The target was a HIT domain-containing protein.

Target sequence: MEDCLFCKIVNGRLHRRKIVESENILVFLDNARDVDGHMIALVKKHRVNLIDCEQELFIELMNVIRAVSLHCVENCGFDGVNLIKAEDETVEEHVSHLHFHIIPRKKQDGVDAWPLFTGAMNDLETMHQLLDMRQRTGEKSSA

Starting binder: DEEEAAAILKRVLINGEIIKMYIPVVRNAEDDNGEPRFTLYLYVLFRDKKTGKKYLYLFAWDDDGMRFVKSFLLKQ

Co-folded model of the target and the binder:
Amino acid sequence: MEDCLFCKIVNGRLHRRKIVESENILVFLDNARDVDGHMIALVKKHRVNLIDCEQELFIELMNVIRAVSLHCVENCGFDGVNLIKAEDETVEEHVSHLHFHIIPRKKQDGVDAWPLFTGAMNDLETMHQLLDMRQRTGEKSSA
Amino acid sequence: DEEEAAAILKRVLINGEIIKMYIPVVRNAEDDNGEPRFTLYLYVLFRDKKTGKKYLYLFAWDDDGMRFVKSFLLKQ
């Protein structure tokens, strides 16, 4: 709705670097720069939680997460992916909106998915060029 | 099938305290055409909120969708 941060991103009122977008699903880079490639995958339709989300839409979301995960490993130099189901915010500032965090991983990892990250090594534009799955023209950014 | 696997995963995500989810990608030696094949898995480590027991659920994830493979009851 109007007060939902993720709905604002979906309808273009807030800018985010998009990775992949279908009719019902959006994946974009998180702005926090806490770790290289931290992405958010969400359903475009405002669904509060998994109970609110019909089975077919949930399957679509999971299939997009699969595609992103494969892309990370096959094309972007990562070794795997952590998936985190987001805990929704209180109603104080944000309306709950179903989403997952996608955290691409490399083989140095004895670290939990939600450690205190040491900060991203690359800027958001560099990571966007690497990870973006939309309308690629055959030109690839460096891995 | 994909419908069943999705239902299982959804139930785990609703009813479980999720400790960790991980998607390892395994490169298989697929040699009919000499091309490598990747198999994705989804590992879900969780604690059942009702019983307190810890489980690891394993899903396989290919072009045809997700399939539930196996569950493991873990020690506390």

All structures and binding effects here were computed, and only experiments could confirm them.

## Variant 1

The first replacements in the binder were p.Leu13Val + p.Tyr22Trp. Leu13, in the first helix, lay against target Leu50, Phe58 and Phe100; Tyr22, in the first strand, against target Asn82. Compared with the starting design, the initial reference, this variant was predicted to be the weaker binder. Trp22 still met Asn82, but Val13 touched only target Leu50 and Lys85. Valine may have been too short to reach the aromatic rings.

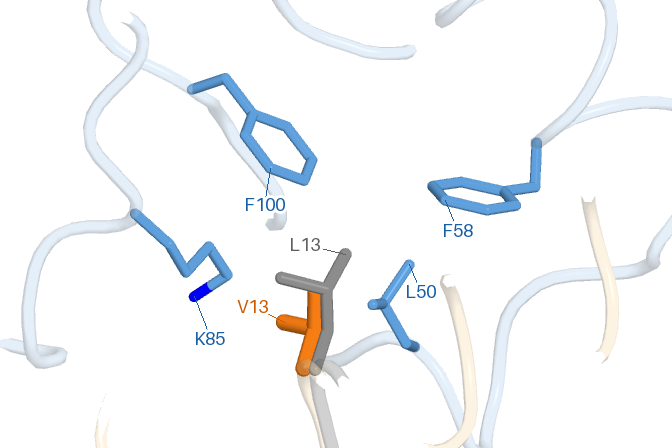
p.Leu13Val beside target Leu50, Phe58, Lys85 and Phe100, with the old side chain gray, the new one orange and target residues blue. Here and below, any dashes link polar atoms that lie close in one sampled model; the text goes by what most predictions agree on, which may be fewer bonds.

## Variant 2

Next came p.Glu3Arg + p.Lys10Arg, both helical. Glu3 had a backbone hydrogen bond to target Gln55. Lys10 hydrogen-bonded to the backbone of target Leu50 and Cys53 and leaned on Leu50 and Phe58. Predicted binding was essentially unaffected, so the reference stayed. Arg3 added a salt bridge to target Glu56, while Arg10 added a bond to the backbone of target Ile51 but stopped packing against Leu50. Gains and losses may have cancelled.

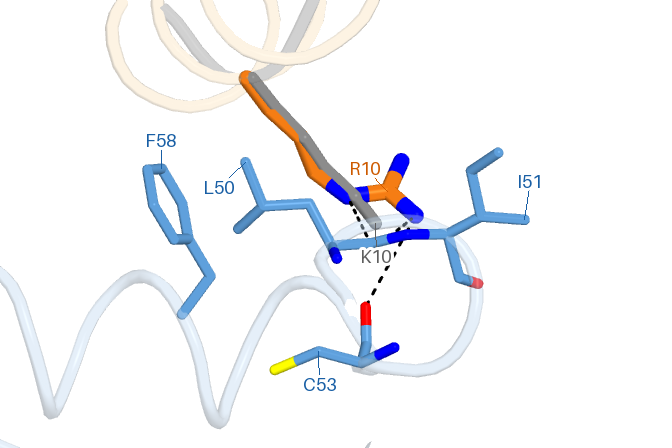
p.Lys10Arg with target Leu50, Ile51, Cys53 and Phe58, the old binder overlaid on the new pose.

## Variant 3

In p.Ile23Phe + p.Gly65Ser, strand residue Ile23 had touched target Ser69 and Val81, pairing backbones with the latter, while loop residue Gly65 only grazed target Asn63. Afterwards, the binder was expected to bind about as before, leaving the reference unchanged. Phe23 kept the pairing and also reached target Ile65 and Arg66, but binder Leu40 lost Arg66, so the ring perhaps just redistributed packing. Ser65 made no lasting contact.

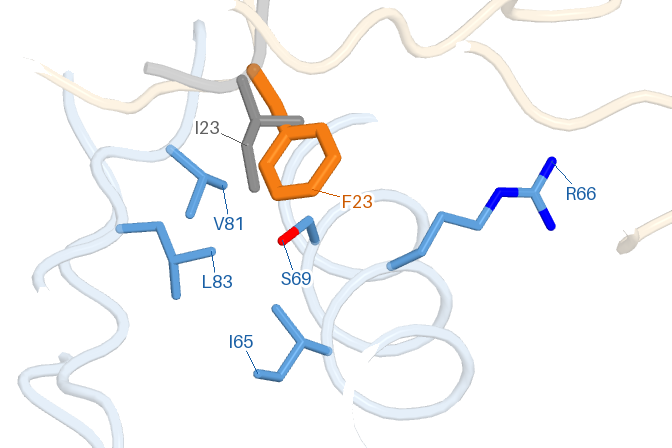
p.Ile23Phe among target Ile65, Arg66, Ser69, Val81 and Leu83.

## Variant 4

The p.Leu13Tyr + p.Ile14Phe variant changed Leu13 and its neighbor Ile14, which rested on target Leu50 and Ile51. It was modelled as a far weaker binder than the reference. No reliable bound structure emerged. Adjacent aromatic rings may have overfilled this hydrophobic patch.

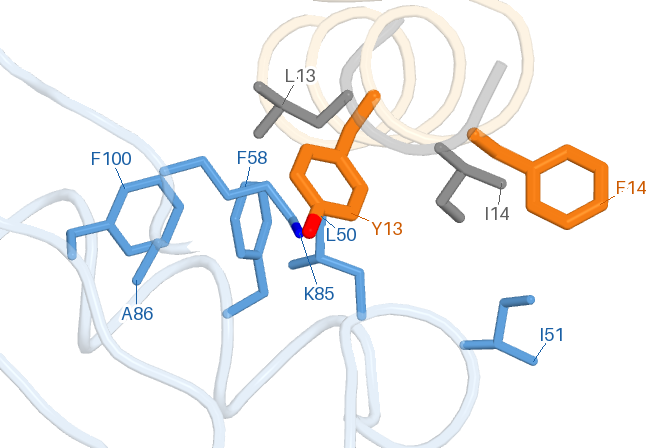
p.Leu13Tyr + p.Ile14Phe overlaid on the earlier pose, near target Leu50, Ile51, Phe58 and Phe100.

## Variant 5

With p.Glu3Arg + p.Phe38Tyr, the residue bonding to target Gln55 changed again, along with third-strand Phe38, which lay on target Leu70 and Glu74. Predicted binding improved greatly, and this became the reference. Arg3 again bridged to target Glu56, and Tyr38 kept the same partners. A hydroxyl could suit a ring's edge beside an acidic residue, though no new hydrogen bond appeared. Variant 2 had gained nothing with Arg3, which hinted at tyrosine without isolating it.

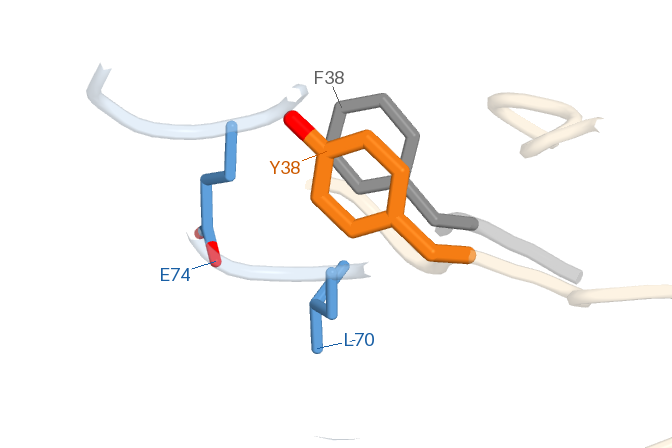
p.Phe38Tyr against target Leu70 and Glu74.

## Variant 6

The next pair was p.Ala7Ser + p.Tyr22Asn. Helical Ala7 only brushed target Gln55, and Tyr22 now lay across target Gly80, Val81 and Asn82. After these replacements, the binder was expected to bind tighter, and it became the reference. Ser7 remained marginal, and Asn22 merely skimmed target Val81, Asn82 and Leu83. The contacts did not explain the gain, although a ring at 22 was apparently dispensable.

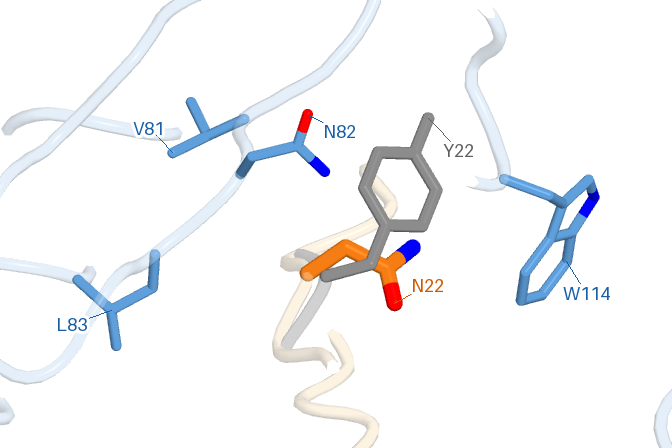
p.Tyr22Asn near target Val81, Asn82, Leu83 and Trp114, the old binder overlaid on the new pose.

## Variant 7

In the reference for p.Arg3Gln + p.Leu13Glu + p.Lys54Leu, Arg3 engaged target Gln55 and Glu56, and Leu13 touched target Leu50, Phe58, Lys85 and Phe100. Binder Lys54, in the fourth strand, had no regular partner. The variant was predicted to be much the weaker binder. Its placement was uncertain. Burying a carboxylate among hydrophobic side chains was the likeliest cost, and glutamine could not preserve the salt bridge either.

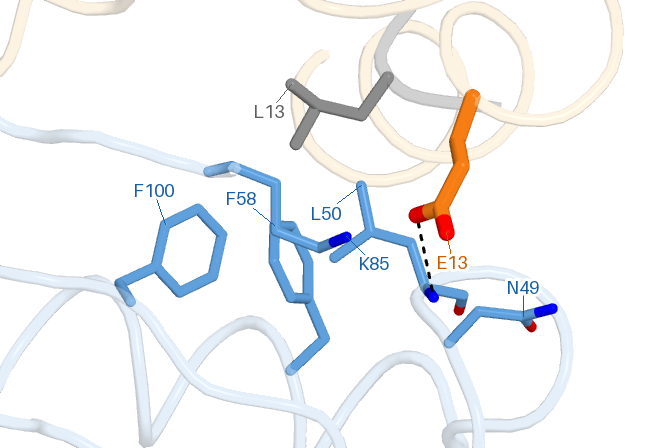
p.Leu13Glu with target Asn49, Leu50, Phe58, Lys85 and Phe100.

## Variant 8

Then came p.Leu9Val + p.Asn22Ile + p.Tyr43Leu. Helical Leu9 contacted target Phe58 and Met62, Asn22 skimmed the target strand around Asn82, and third-strand Tyr43 lay off the interface. Computed binding suffered, and the reference stood. Val9 no longer reached Met62, and binder Leu13 lost Phe58, suggesting a looser helix fit. Ile22 stayed peripheral, and Leu43 remained off the target.

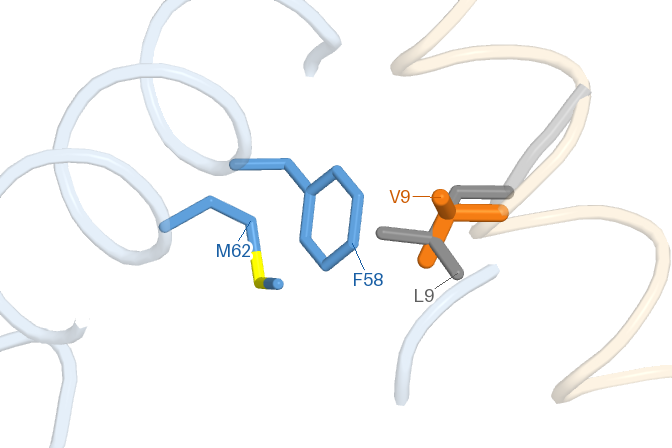
p.Leu9Val beside target Phe58 and Met62.

## Variant 9

The replacements p.Ala6Leu + p.Tyr38Leu affected helical Ala6, against target Phe58 and Ile59, and Tyr38, against target Leu70 and Glu74. The resulting binder was expected to bind far more loosely. Leu38 kept both partners and Leu6 added target Met62, but binder Glu2 lost target Ile59 and Asn63, and Arg3 lost its bond to Gln55. Branched leucine may have displaced the helix tip, or losing the ring at 38 may have mattered more.

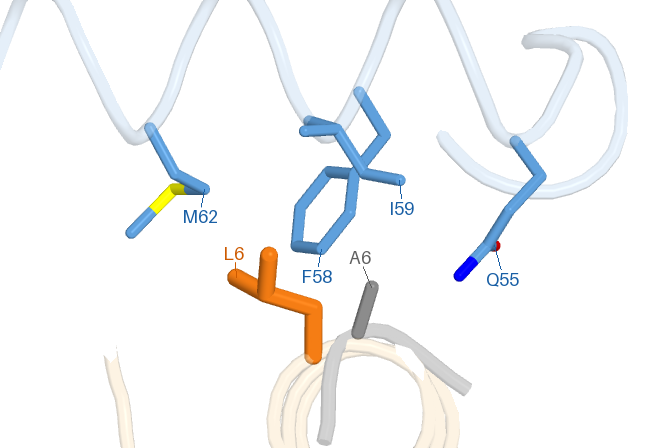
p.Ala6Leu among target Gln55, Phe58, Ile59 and Met62.

## Variant 10

The p.Lys20Asn + p.Tyr38Phe + p.Lys75Pro variant changed strand residue Lys20, lightly touching target Asn82 and Ala113, Tyr38 on target Leu70 and Glu74, and loop residue Lys75, which had no steady contact. It was the weaker binder in the prediction. Asn20 settled against Ala113, Phe38 kept the same partners, and binder Leu40 lost target Ser69. This again fitted a preference for tyrosine at 38, though the other replacements could have contributed.

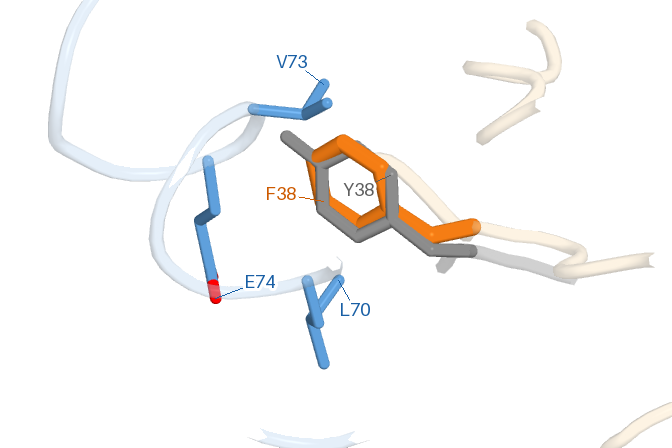
p.Tyr38Phe near target Leu70, Val73 and Glu74.

## Variant 11

Next, p.Leu13Gln + p.Val25Gln + p.Leu58Trp altered Leu13 in its hydrophobic patch, second-strand Val25 on target Val73, and fourth-strand Leu58, away from the target. Modelled binding suffered badly, and no dependable complex was found. Polar amides probably suited the greasy contacts poorly, and tryptophan might also have strained the binder's fold.

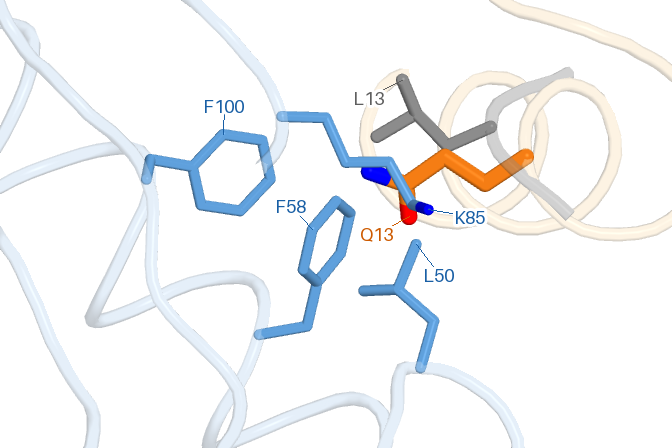
p.Leu13Gln overlaid on the earlier pose, with target Leu50, Phe58, Lys85 and Phe100.

## Variant 12

In p.Leu9Val + p.Lys20His + p.Tyr43Gln, Leu9 had touched target Phe58 and Met62, Lys20 had grazed target Asn82 and Ala113, and Tyr43 had no stable target contact. Afterwards, the binder was predicted to bind much more loosely, with no trustworthy pose. Val9 had also featured in the milder decline of variant 8, so the extra damage plausibly came from His20 or from Gln43 unsettling the binder's sheet.

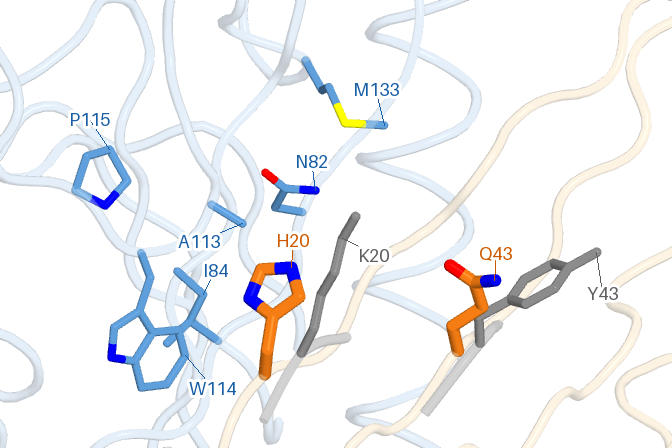
p.Lys20His + p.Tyr43Gln, with target Asn82, Ile84, Ala113 and Trp114 among the residues drawn.

## Variant 13

The p.Ala6Met + p.Asp62Pro + p.Phe72Glu variant changed Ala6, against target Phe58 and Ile59, plus loop residue Asp62 and fifth-strand Phe72, neither in steady contact. It was computed to be the stronger binder and became the reference. Met6 extended to target Met62, Pro62 brushed target Arg66, and binder Trp61 gained a backbone hydrogen bond to Arg66, though binder Lys10 lost target Leu50. Flexible methionine may have fitted better than the earlier leucine, and proline may have steadied the loop; neither was tested alone.

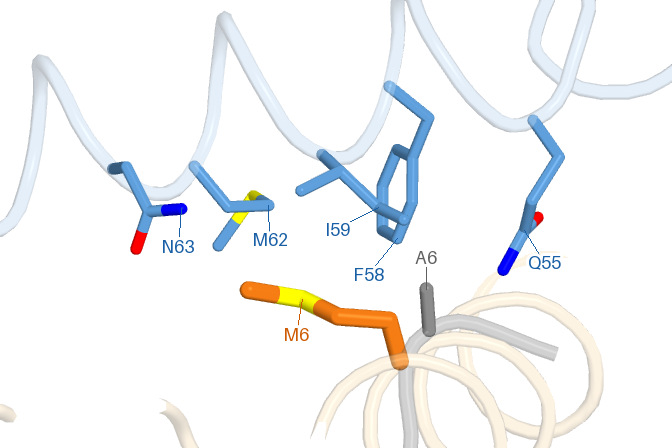
p.Ala6Met among target Gln55, Phe58, Ile59, Met62 and Asn63.

## Variant 14

With p.Ile14Glu + p.Ile18Gly, the residues replaced were Ile14, on target Leu50 and Ile51, and first-strand Ile18, off the interface. Predicted binding hardly changed, and the reference was kept. Glu14 retained only Ile51, while binder Lys10 regained its bond to the Leu50 backbone. Position 14 probably lay near enough to solvent to tolerate a charge.

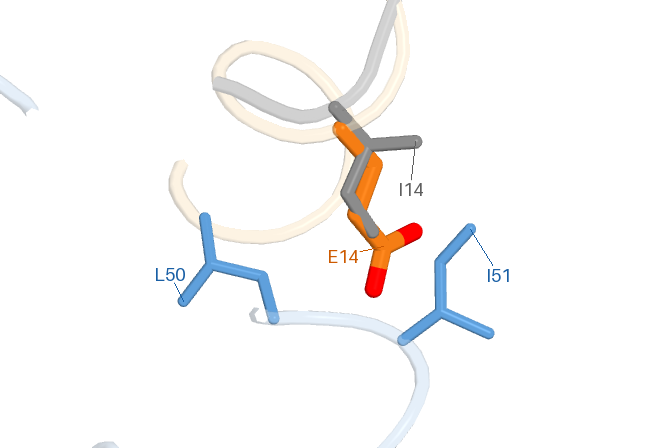
p.Ile14Glu beside target Leu50 and Ile51.

## Variant 15

Next was p.Leu40Trp + p.Trp61Arg. Third-strand Leu40 touched target Arg66 and Leu70, while loop residue Trp61 packed against target Met62 and Arg66 and hydrogen-bonded to Asn63 and Arg66. After the change, the binder was expected to bind far more loosely and could not be placed with confidence. Trp40 may have been too bulky, and Arg61 would have swapped an aromatic surface for a positive charge beside the target's arginine.

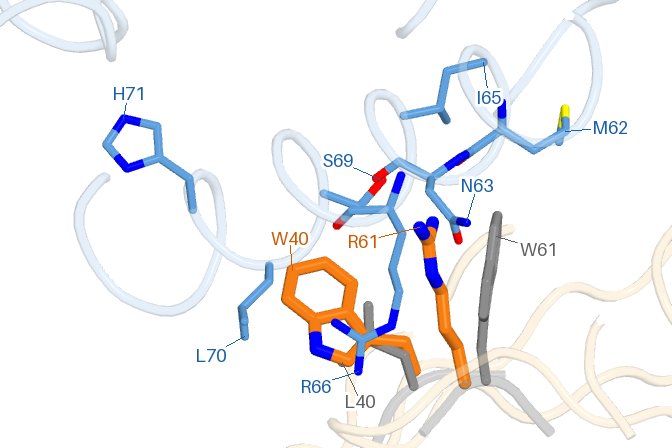
p.Leu40Trp + p.Trp61Arg overlaid on the earlier pose, near target Met62, Asn63, Arg66 and Leu70.

## Variant 16

The p.Ile19Thr + p.Met21Trp + p.Leu40Ile variant changed noncontacting Ile19, Leu40 on target Arg66 and Leu70, and strand residue Met21, which paired backbones with target Leu83 and packed against Leu83 and Phe100. It was predicted to be a much weaker binder. Trp21 kept the pairing and added target Ile84 and Lys85, whereas Ile40 lost Leu70. The broader contact at 21 did not rescue it; crowding there or poorer packing at 40 may have been responsible.

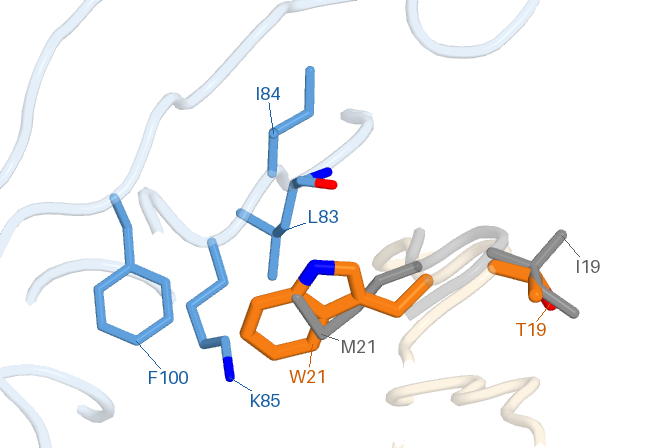
p.Met21Trp + p.Ile19Thr with target Leu83, Ile84, Lys85 and Phe100.

## Variant 17

In p.Asn22Arg + p.Pro62Asp, Asn22 had rested on target Asn82 and Pro62 had brushed target Arg66. Computed binding suffered sharply. Arg22 only skimmed target Val81 and Asn82, Asp62 formed no salt bridge, and binder Glu2 lost its bond to target Asn63. These small shifts hardly explained the drop, but it was consistent with a benefit from Asn22, Pro62 or both.

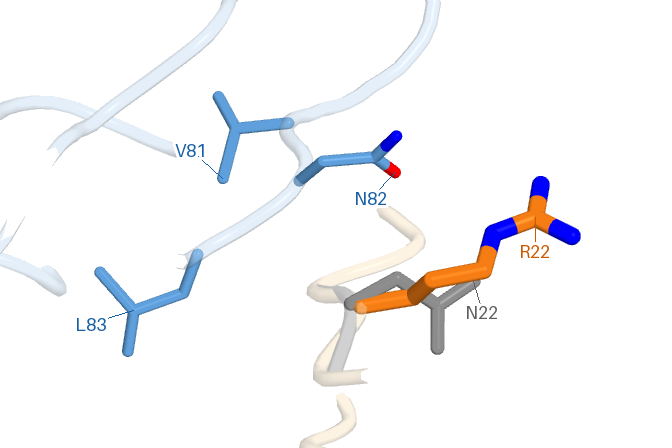
p.Asn22Arg near target Val81, Asn82 and Leu83.

## Variant 18

Then came p.Lys10Ser + p.Met21Leu + p.Leu40Trp. Lys10 bonded to the backbone of target Cys53 and lay on Phe58, Met21 engaged target Leu83 and Phe100, and Leu40 touched target Arg66 and Leu70. The binder was now predicted to bind much more loosely, without a credible pose. Serine presumably lacked lysine's reach, and Trp40, shared with variant 15, again suggested crowding. The effect of Leu21 could not be separated.

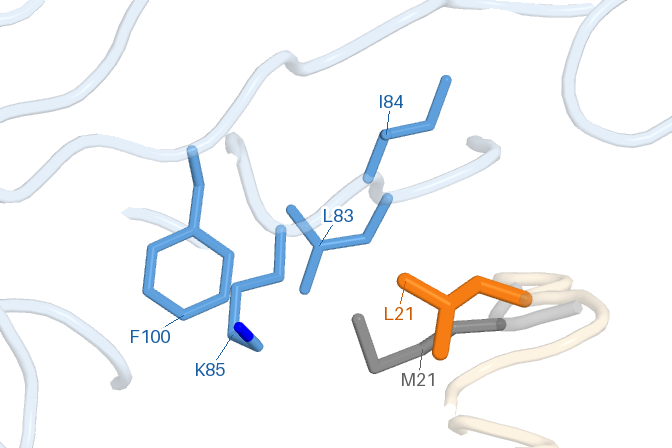
p.Met21Leu overlaid on the earlier pose, with target Leu83, Ile84, Lys85 and Phe100.

## Variant 19

The p.Leu13Ile + p.Ile23Leu variant swapped isomers at Leu13, on target Leu50, Phe58, Lys85 and Phe100, and Ile23, on target Ser69, Val81 and Leu83. It was modelled as the weaker binder. Ile13 lost Phe58 and Lys85, and Leu23 lost Leu83 while keeping its backbone pairing. Since hydrophobicity hardly changed, branching probably mattered.

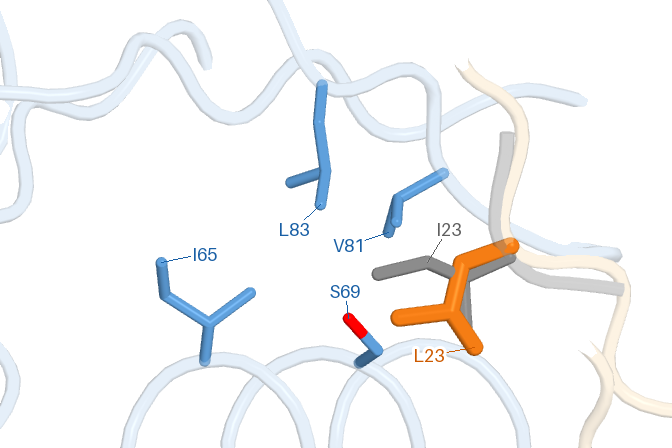
p.Ile23Leu among target Ile65, Ser69, Val81 and Leu83.

## The best design and what the target favored

Variant 13 finished best, with a confidently modelled interface and far better predicted binding than the start. It carried p.Glu3Arg + p.Ala6Met + p.Ala7Ser + p.Tyr22Asn + p.Phe38Tyr + p.Asp62Pro + p.Phe72Glu.

Final sequence: DEREAMSILKRVLINGEIIKMNIPVVRNAEDDNGEPRYTLYLYVLFRDKKTGKKYLYLFAWPDDGMRFVKSELLKQ

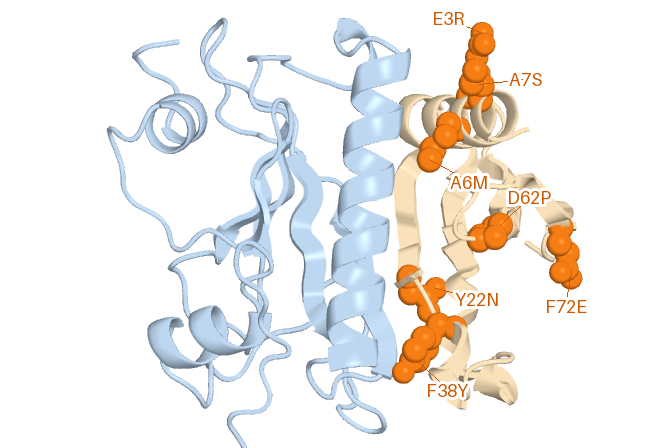
The whole final complex, with the target pale blue, the binder pale orange and side chains that differ from the start as orange spheres.

The predictions favored a well-fitted hydrophobic helix face, with binder Met6, Leu9 and Leu13 covering target Phe58 and its neighbors, and a long, positive side chain at 10 reaching the backbone of target Cys53. Every variant that replaced Leu13 fared worse, whereas position 14 tolerated glutamate.

Along the binder's sheet, they favored Met21 and Ile23 (or phenylalanine at 23) pairing with target Leu83 and Val81, a small polar Asn22 between them, and Val25 on target Val73. Tyr38 and Leu40 covered target Leu70, while binder Trp61 and Asp63, flanking Pro62, engaged target Arg66 through packing and a salt bridge.

Because replacements always came in groups, these preferences remained inferences. The predictions argued against polar, aromatic or beta-branched residues at binder position 13, shortening 9 or 10, tryptophan at 21 or 40, and arginine at 22 or 61. They favored side chains that fitted without disturbing their neighbors over those that simply touched more of the target.